Mutating a nanobody against a KaiC domain-containing protein

The target is a KaiC domain-containing protein: MKRKKGCLNLRNDGMISTGLPYLDKLLGGGFPKNTVILISGGPGAGKTLFSLNFLLEGAKKGEKSCYISLMENKDELLRACKGIRSLENVENYINKNFVIQGMELSENESNRTFNMKSFVNLLNQYPQIDRVVIDNVNKLLLYAADKKKYRRYFSDLVKELKKRFSCSLIICESVDTDSGNGEAYECDGVIKLSFIELEEKPKRILEVHKLRYSSFEPMVPHEFVVGKEGLKLKKTTVI

The starting binder is a nanobody, numbered sequentially like the target: EVQLVESGGGVVQPGGSLRLSCVASRITFSTDTMAWYRQTPGNQRDWLATISARGGTYYADSVKGRFTVSRDNAKNTVYLQMNSLRPEDTALYYCRDPFRDYWGQGTLVTVSS

The two are predicted to dock like this:
Amino acid sequence: MKRKKGCLNLRNDGMISTGLPYLDKLLGGGFPKNTVILISGGPGAGKTLFSLNFLLEGAKKGEKSCYISLMENKDELLRACKGIRSLENVENYINKNFVIQGMELSENESNRTFNMKSFVNLLNQYPQIDRVVIDNVNKLLLYAADKKKYRRYFSDLVKELKKRFSCSLIICESVDTDSGNGEAYECDGVIKLSFIELEEKPKRILEVHKLRYSSFEPMVPHEFVVGKEGLKLKKTTVI
Amino acid sequence: EVQLVESGGGVVQPGGSLRLSCVASRITFSTDTMAWYRQTPGNQRDWLATISARGGTYYADSVKGRFTVSRDNAKNTVYLQMNSLRPEDTALYYCRDPFRDYWGQGTLVTVSS
């Protein structure tokens, strides 16, 4: 039986575990291979922690994981993991199969070294990466000359990530599904994280808004718990 | 503990060639990605070339076509063949295991007339 590129054979090639067992169940095993997933949410919604957990899951399985940070340095990311048992072990994979790579961007535009070619050169330093996280796309937007050029740049970024990696996450700081610049349309999947008050307590909510090549029930809110024992998606939905 | 030792540096005239070697210890070289960098005084280290475990090669634009990275897994060695050398290639050259973040001590290349 001849394999058709795309949807028909994704289950046989394996799904990419999210690192959250219940989310994997909801998605039929995880993220489809060779996809780019937008992780959108406001401050404190858990985007960084979700994304680090995703990469750590890969590293635990012997995959090579890379976190490309445009916003935080390595020490700040590691500090964010402290107090969460499942994430504090990230340091055990650093300098083995987990890389945190900063990419400095100039605020005053006097540094003209950042561009797609520079990004590709960064990726070429680390061939055979399985999972990547880009944190975050809002920083790239700051250096775009206009909205049209940003959209072209973002589209080219997504194409490059799909070509190279088993699964990629792009972090977007927004209270909506994306920044308003078409990112959700370009990506294969969209996960929205929000921080809301329920029953007078703040709770993190995860919703899957889109996932190409997979069956799922869209926009069902689930509580995303960040506890001392780790990260977890609750089975009960939030009304 | 992994130790990386570069050799083959020296003084060469513009247009000349050098072959750098990097010998690794205490690792299974056939499963590792290895890379070459260089550093001039007062500057950060610049990436030059990477060779994957399977032998795929990647180059910075500044050296593409002039430099070739290769490996001999039986000897636990990675090479950097440098041709058409220019005065701006003068630098301290390092090999690196980028995932384990191990660096060698460096070997000096001087290109001068």

Every structure here is computed, so read each effect on binding as a prediction rather than a measurement.

Mutant 1. Q: Do the binder mutations F99V and D101E hurt or help predicted binding, compared with the template (the best design so far)? A: They hurt greatly, and no reliable pose emerges. In CDR3, Phe99 packs against target Lys64, Val99, Tyr126 and Ile129, while Asp101 only grazes target Asn95. Valine may be too small to replace the ring, though D101E could also contribute. The starting design remains the template.

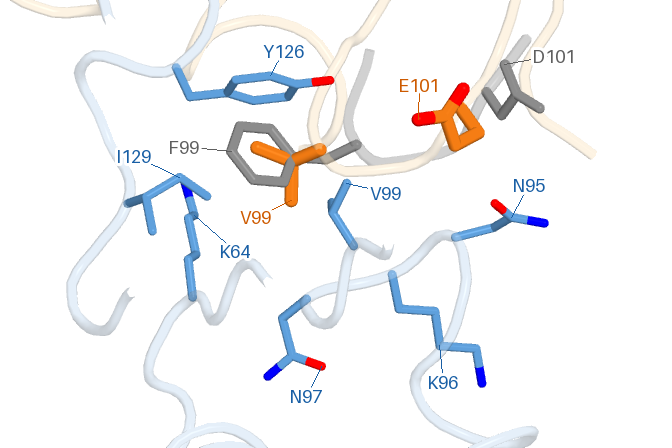
F99V and D101E near target Lys64, Asn95, Val99, Tyr126 and Ile129, with old side chains gray, new ones orange and target residues blue. Throughout, dashed lines are the polar contacts of just the one model drawn; the description keeps to bonds found in a majority of the models.

Mutant 2. Q: Do Y58L and D101S leave predicted binding unchanged? A: No, it drops sharply, and the pose is uncertain. Tyr58 in CDR2 rests on target Asn124 and Pro127, and leucine lacks its flat face. That seems a likelier cause than changing the peripheral Asp101, but neither mutation is kept.

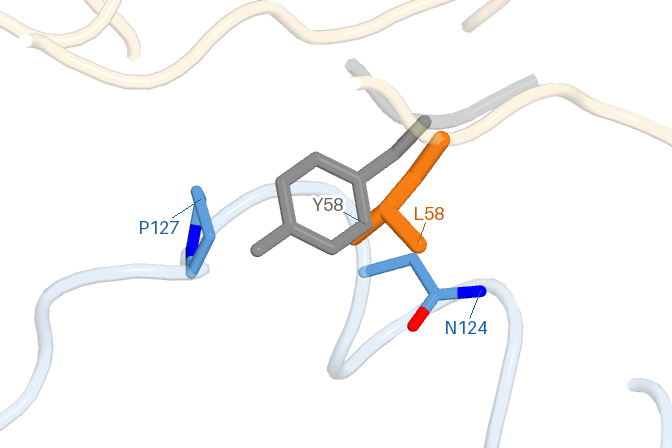
Y58L beside target Asn124 and Pro127.

Mutant 3. Q: Is the Y58F, P98L and D101N mutant predicted to be a stronger binder, a weaker one or no different? A: Much weaker, with no dependable pose. Phenylalanine retains the ring of Tyr58 but not its hydroxyl. Leucine removes Pro98, which touches target Tyr126 and probably stiffens CDR3. With Asp101 also changed, the cause is unresolved, and the template stands.

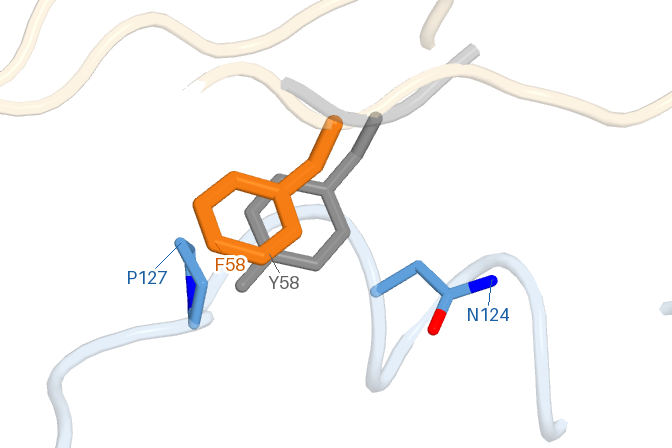
Y58F beside target Asn124 and Pro127.

Mutant 4. Q: Say whether R54I and R100Y hurt or help modelled binding. A: They hurt badly, leaving no trustworthy pose, and are dropped. Arg54 in CDR2 merely brushes target Gln128, as Arg100 in CDR3 does target Asn95. Such faint contacts do not explain the loss.

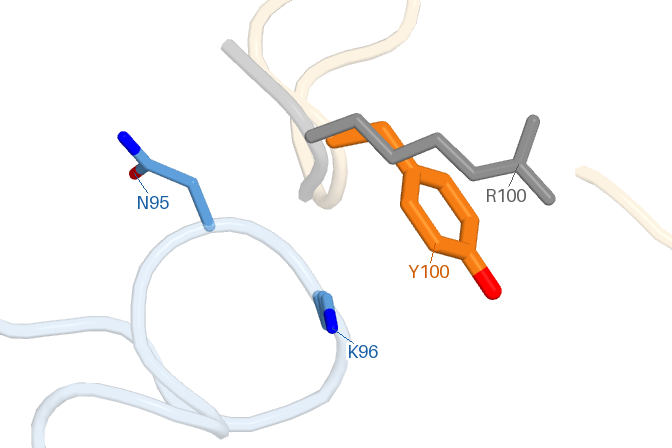
R100Y near target Asn95 and Lys96.

Mutant 5. Q: Is predicted binding the same after T31S, A53T and F99W? A: No, it goes up, and this becomes the template. Trp99 gives up a backbone hydrogen bond with target Lys96, but its larger ring system retains the phenylalanine's packing and also reaches target Ser65, Asn97 and Phe98. Where Ala53 hardly reaches target Gln128, Thr53 packs against it and forms a hydrogen bond. Either gain could matter, whereas position 31 in CDR1 has no lasting contact before or after.

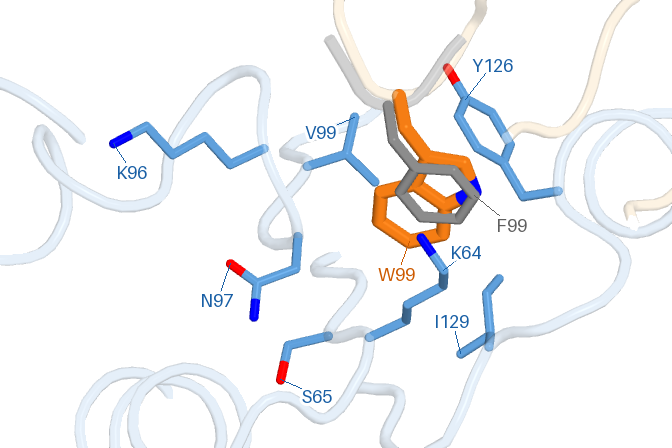
F99W among target Lys64, Ser65, Asn97, Val99, Tyr126 and Ile129.

Mutant 6. Q: Sort T33A with G56R by its prediction: stronger binder, weaker binder or no change? A: Stronger binder, and both mutations carry forward. In CDR1, Ala33 still touches target Pro127 but lacks the hydrogen bond from Thr33 to target Gln128. Meanwhile, the binder's Thr53 backbone bonds to Gln128, and its Arg96 bonds to target Tyr126. The smaller alanine may let the loops settle differently, although Arg56, which like the glycine makes no steady contact, could act indirectly.

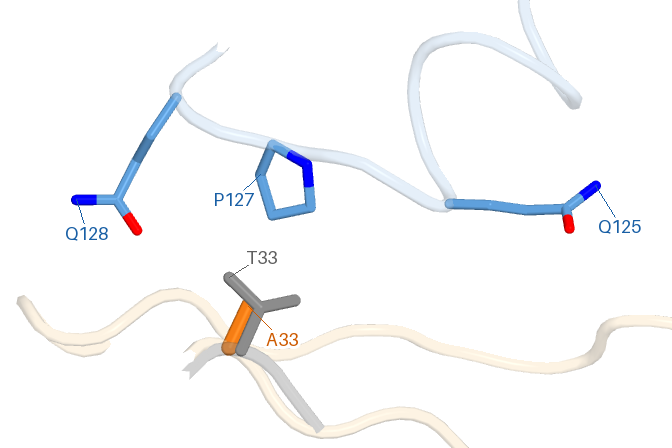
T33A near target Gln125, Pro127 and Gln128.

Mutant 7. Q: Are D32V, S52T and R96Y expected to hurt or help binding? A: To hurt severely, and no convincing pose is found. Asp32 only skims target Lys64, but Ser52 in CDR2 sits against target Pro127 and Gln128, and Arg96 in CDR3 hydrogen-bonds to target Tyr126. Branching at 52 or losing the long, flexible arginine could disturb the fit. The template stays.

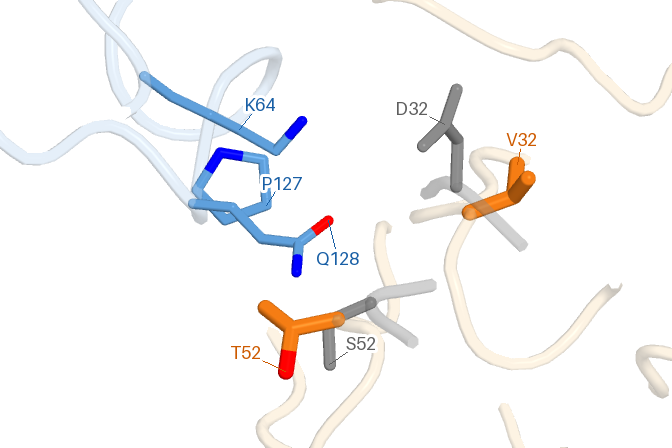
S52T and D32V near target Lys64, Pro127 and Gln128.

Mutant 8. Q: Do T50A and S52T leave computed binding unchanged? A: No, it goes down, so both are discarded. In CDR2, Ala50 still touches target Pro127 but has no hydroxyl to continue the hydrogen bond from Thr50 to the target's Asn124 backbone. Thr52 keeps target Gln128 but loses Pro127, and binder Tyr37 stops packing on target Gln125. A new bond from binder Trp99 to the Pro127 backbone apparently cannot compensate.

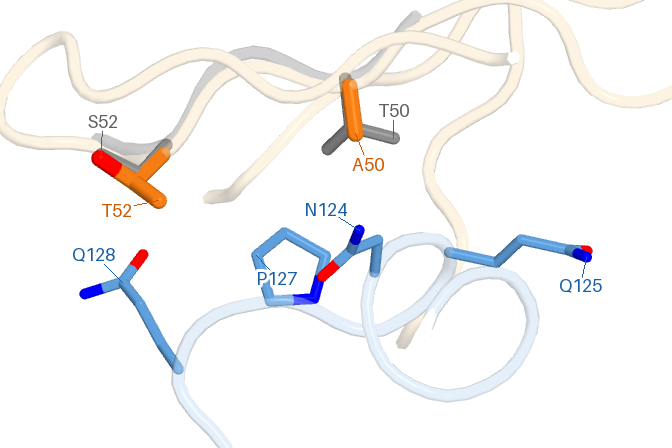
T50A and S52T beside target Asn124, Gln125, Pro127 and Gln128.

Mutant 9. Q: Where does the prediction place T53E, R96W and P98I together: stronger, weaker or no change? A: Far weaker, without a credible pose. The mutations replace Thr53, which hydrogen-bonds to target Gln128, along with Arg96 and Pro98, both partners of target Tyr126. Larger side chains may fit poorly at either spot, and none is retained.

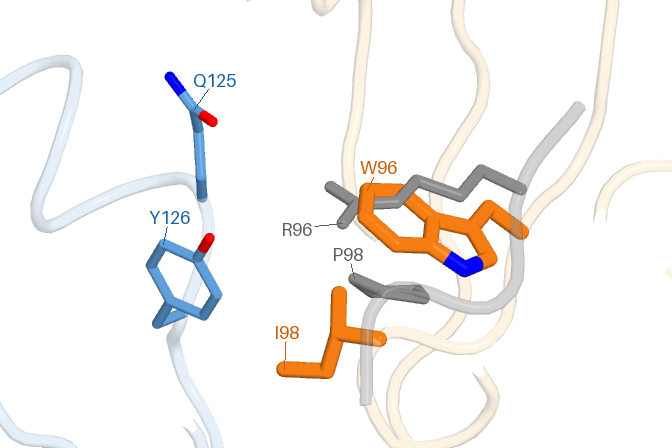
P98I and R96W near target Gln125 and Tyr126.

Mutant 10. Q: Say whether Y58D, R96T and P98H hurt or help predicted binding. A: They hurt heavily, and the pose is unreliable. Aspartate replaces the ring lying on target Asn124 and Pro127 with a small charged group. Threonine is probably too short to reach target Tyr126 as Arg96 does, and histidine lacks proline's backbone constraint. Any of these could matter, and the template stands.

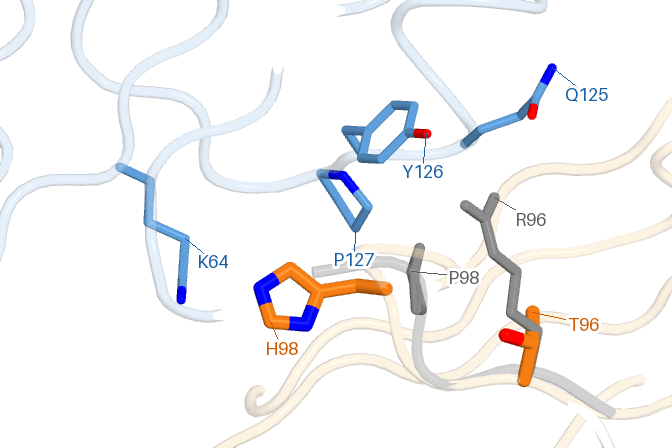
P98H and R96T, overlaid on the template's pose, near target Lys64, Gln125, Tyr126 and Pro127.

Mutant 11. Q: Does modelled binding hold steady with S52T and Y58E? A: No, it falls, and the pair is set aside. Thr52 now keeps target Pro127 but loses Gln128, while Glu58 touches target Asn124 but not Pro127. The backbone bond from binder Thr53 to Gln128 also disappears, suggesting that CDR2 fits this target loop less closely.

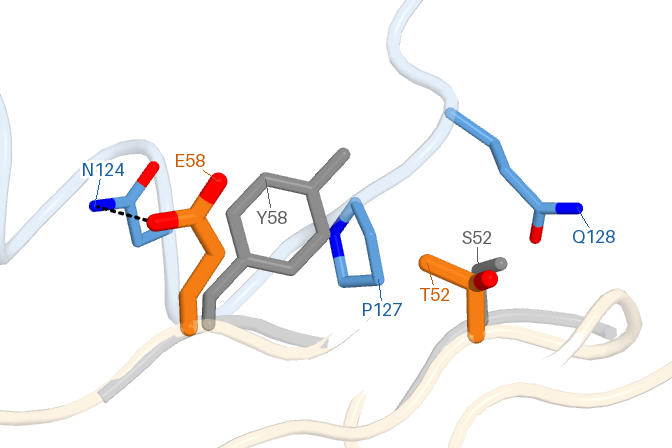
S52T and Y58E beside target Asn124, Pro127 and Gln128.

Mutant 12. Q: Should Y58Q, R96L and D101E be classed as predicted stronger, weaker or unchanged? A: Much weaker, so the template stays. Gln58 gains a hydrogen bond to target Asn124 but leaves Pro127, and Glu101 packs against target Asn95. Nonpolar Leu96 loses the bond to target Tyr126. Binder Thr50 shifts its bond from the Asn124 backbone to that of Gln125, while binder Tyr37 and Ser52 stop packing on target Gln125 and Gln128, respectively. The new contacts seem not to repay these losses.

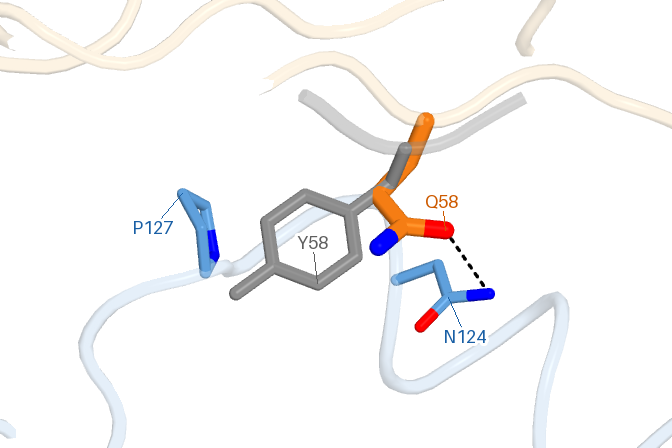
Y58Q beside target Asn124 and Pro127.

Mutant 13. Q: Do D32E and S52D hurt or help computed binding? A: They help, giving a new template. Asp52 packs on target Pro127 and Gln128 as serine does, while Glu32 loses a faint touch on target Lys64. Binder Trp99 gains a hydrogen bond to the Pro127 backbone, but binder Tyr37 and Tyr58 lose packing on target Gln125 and Pro127, respectively. Mutant 8 gains that same bond yet fares worse, so the contacts do not clearly explain the improvement.

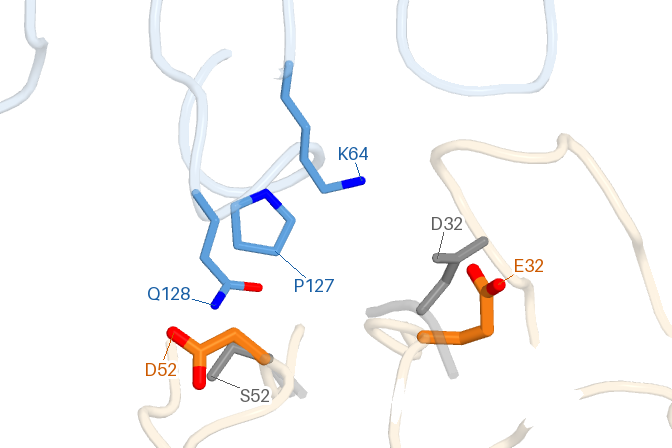
S52D and D32E near target Lys64, Pro127 and Gln128.

Mutant 14. Q: Is binding predicted to stay the same with D52Y and Y58H? A: No, it falls steeply, and neither is kept. Tyr52 still packs on target Pro127 and Gln128, and His58 on target Asn124, but binder Thr53 loses a hydrogen bond to Gln128. The bulky tyrosine may displace its neighbor, though the histidine could share responsibility.

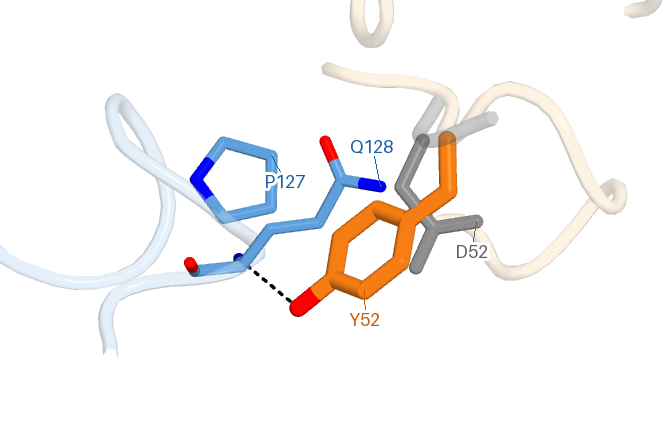
D52Y beside target Pro127 and Gln128.

The best design is mutant 13, which carries T31S, D32E, T33A, S52D, A53T, G56R and F99W. It has a confidently modelled interface and is predicted to bind far better than the start.

Its sequence is: EVQLVESGGGVVQPGGSLRLSCVASRITFSSEAMAWYRQTPGNQRDWLATIDTRGRTYYADSVKGRFTVSRDNAKNTVYLQMNSLRPEDTALYYCRDPWRDYWGQGTLVTVSS

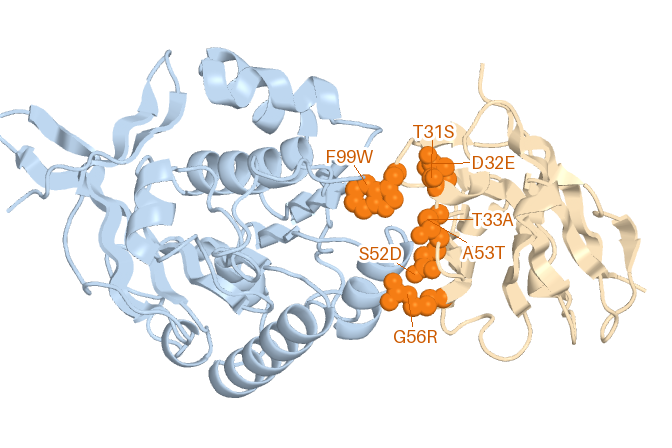
The final complex, with the target pale blue, the binder pale orange and side chains that differ from the start as orange spheres.

The predictions favor a binder that surrounds the target's Asn124 to Ile129 stretch. In CDR3, they favor a large aromatic, Trp99, spanning target Lys64, Val99, Tyr126 and Ile129, with Pro98 packing on Tyr126 and Arg96 hydrogen-bonding to it. Around target Pro127 and Gln128, they favor compact side chains: Ala33 and Asp52 for packing, and Thr50 and Thr53 for hydrogen bonds to the Asn124 backbone and Gln128, respectively. Tyr58 lies on Asn124. The unmutated framework adds Trp47 against target Asn121, Asn124 and Gln125, a hydrogen bond from Tyr37 to Gln125, and a salt bridge from Asp61 to target Lys117.

The predictions disfavor mutants that shrink binder position 99, put threonine or tyrosine at 52, remove the Thr50 hydroxyl, or replace Tyr58, Arg96, Pro98, Asp101 or the Arg54 and Arg100 pair. No mutation is tested alone, so these preferences are inferred from combinations.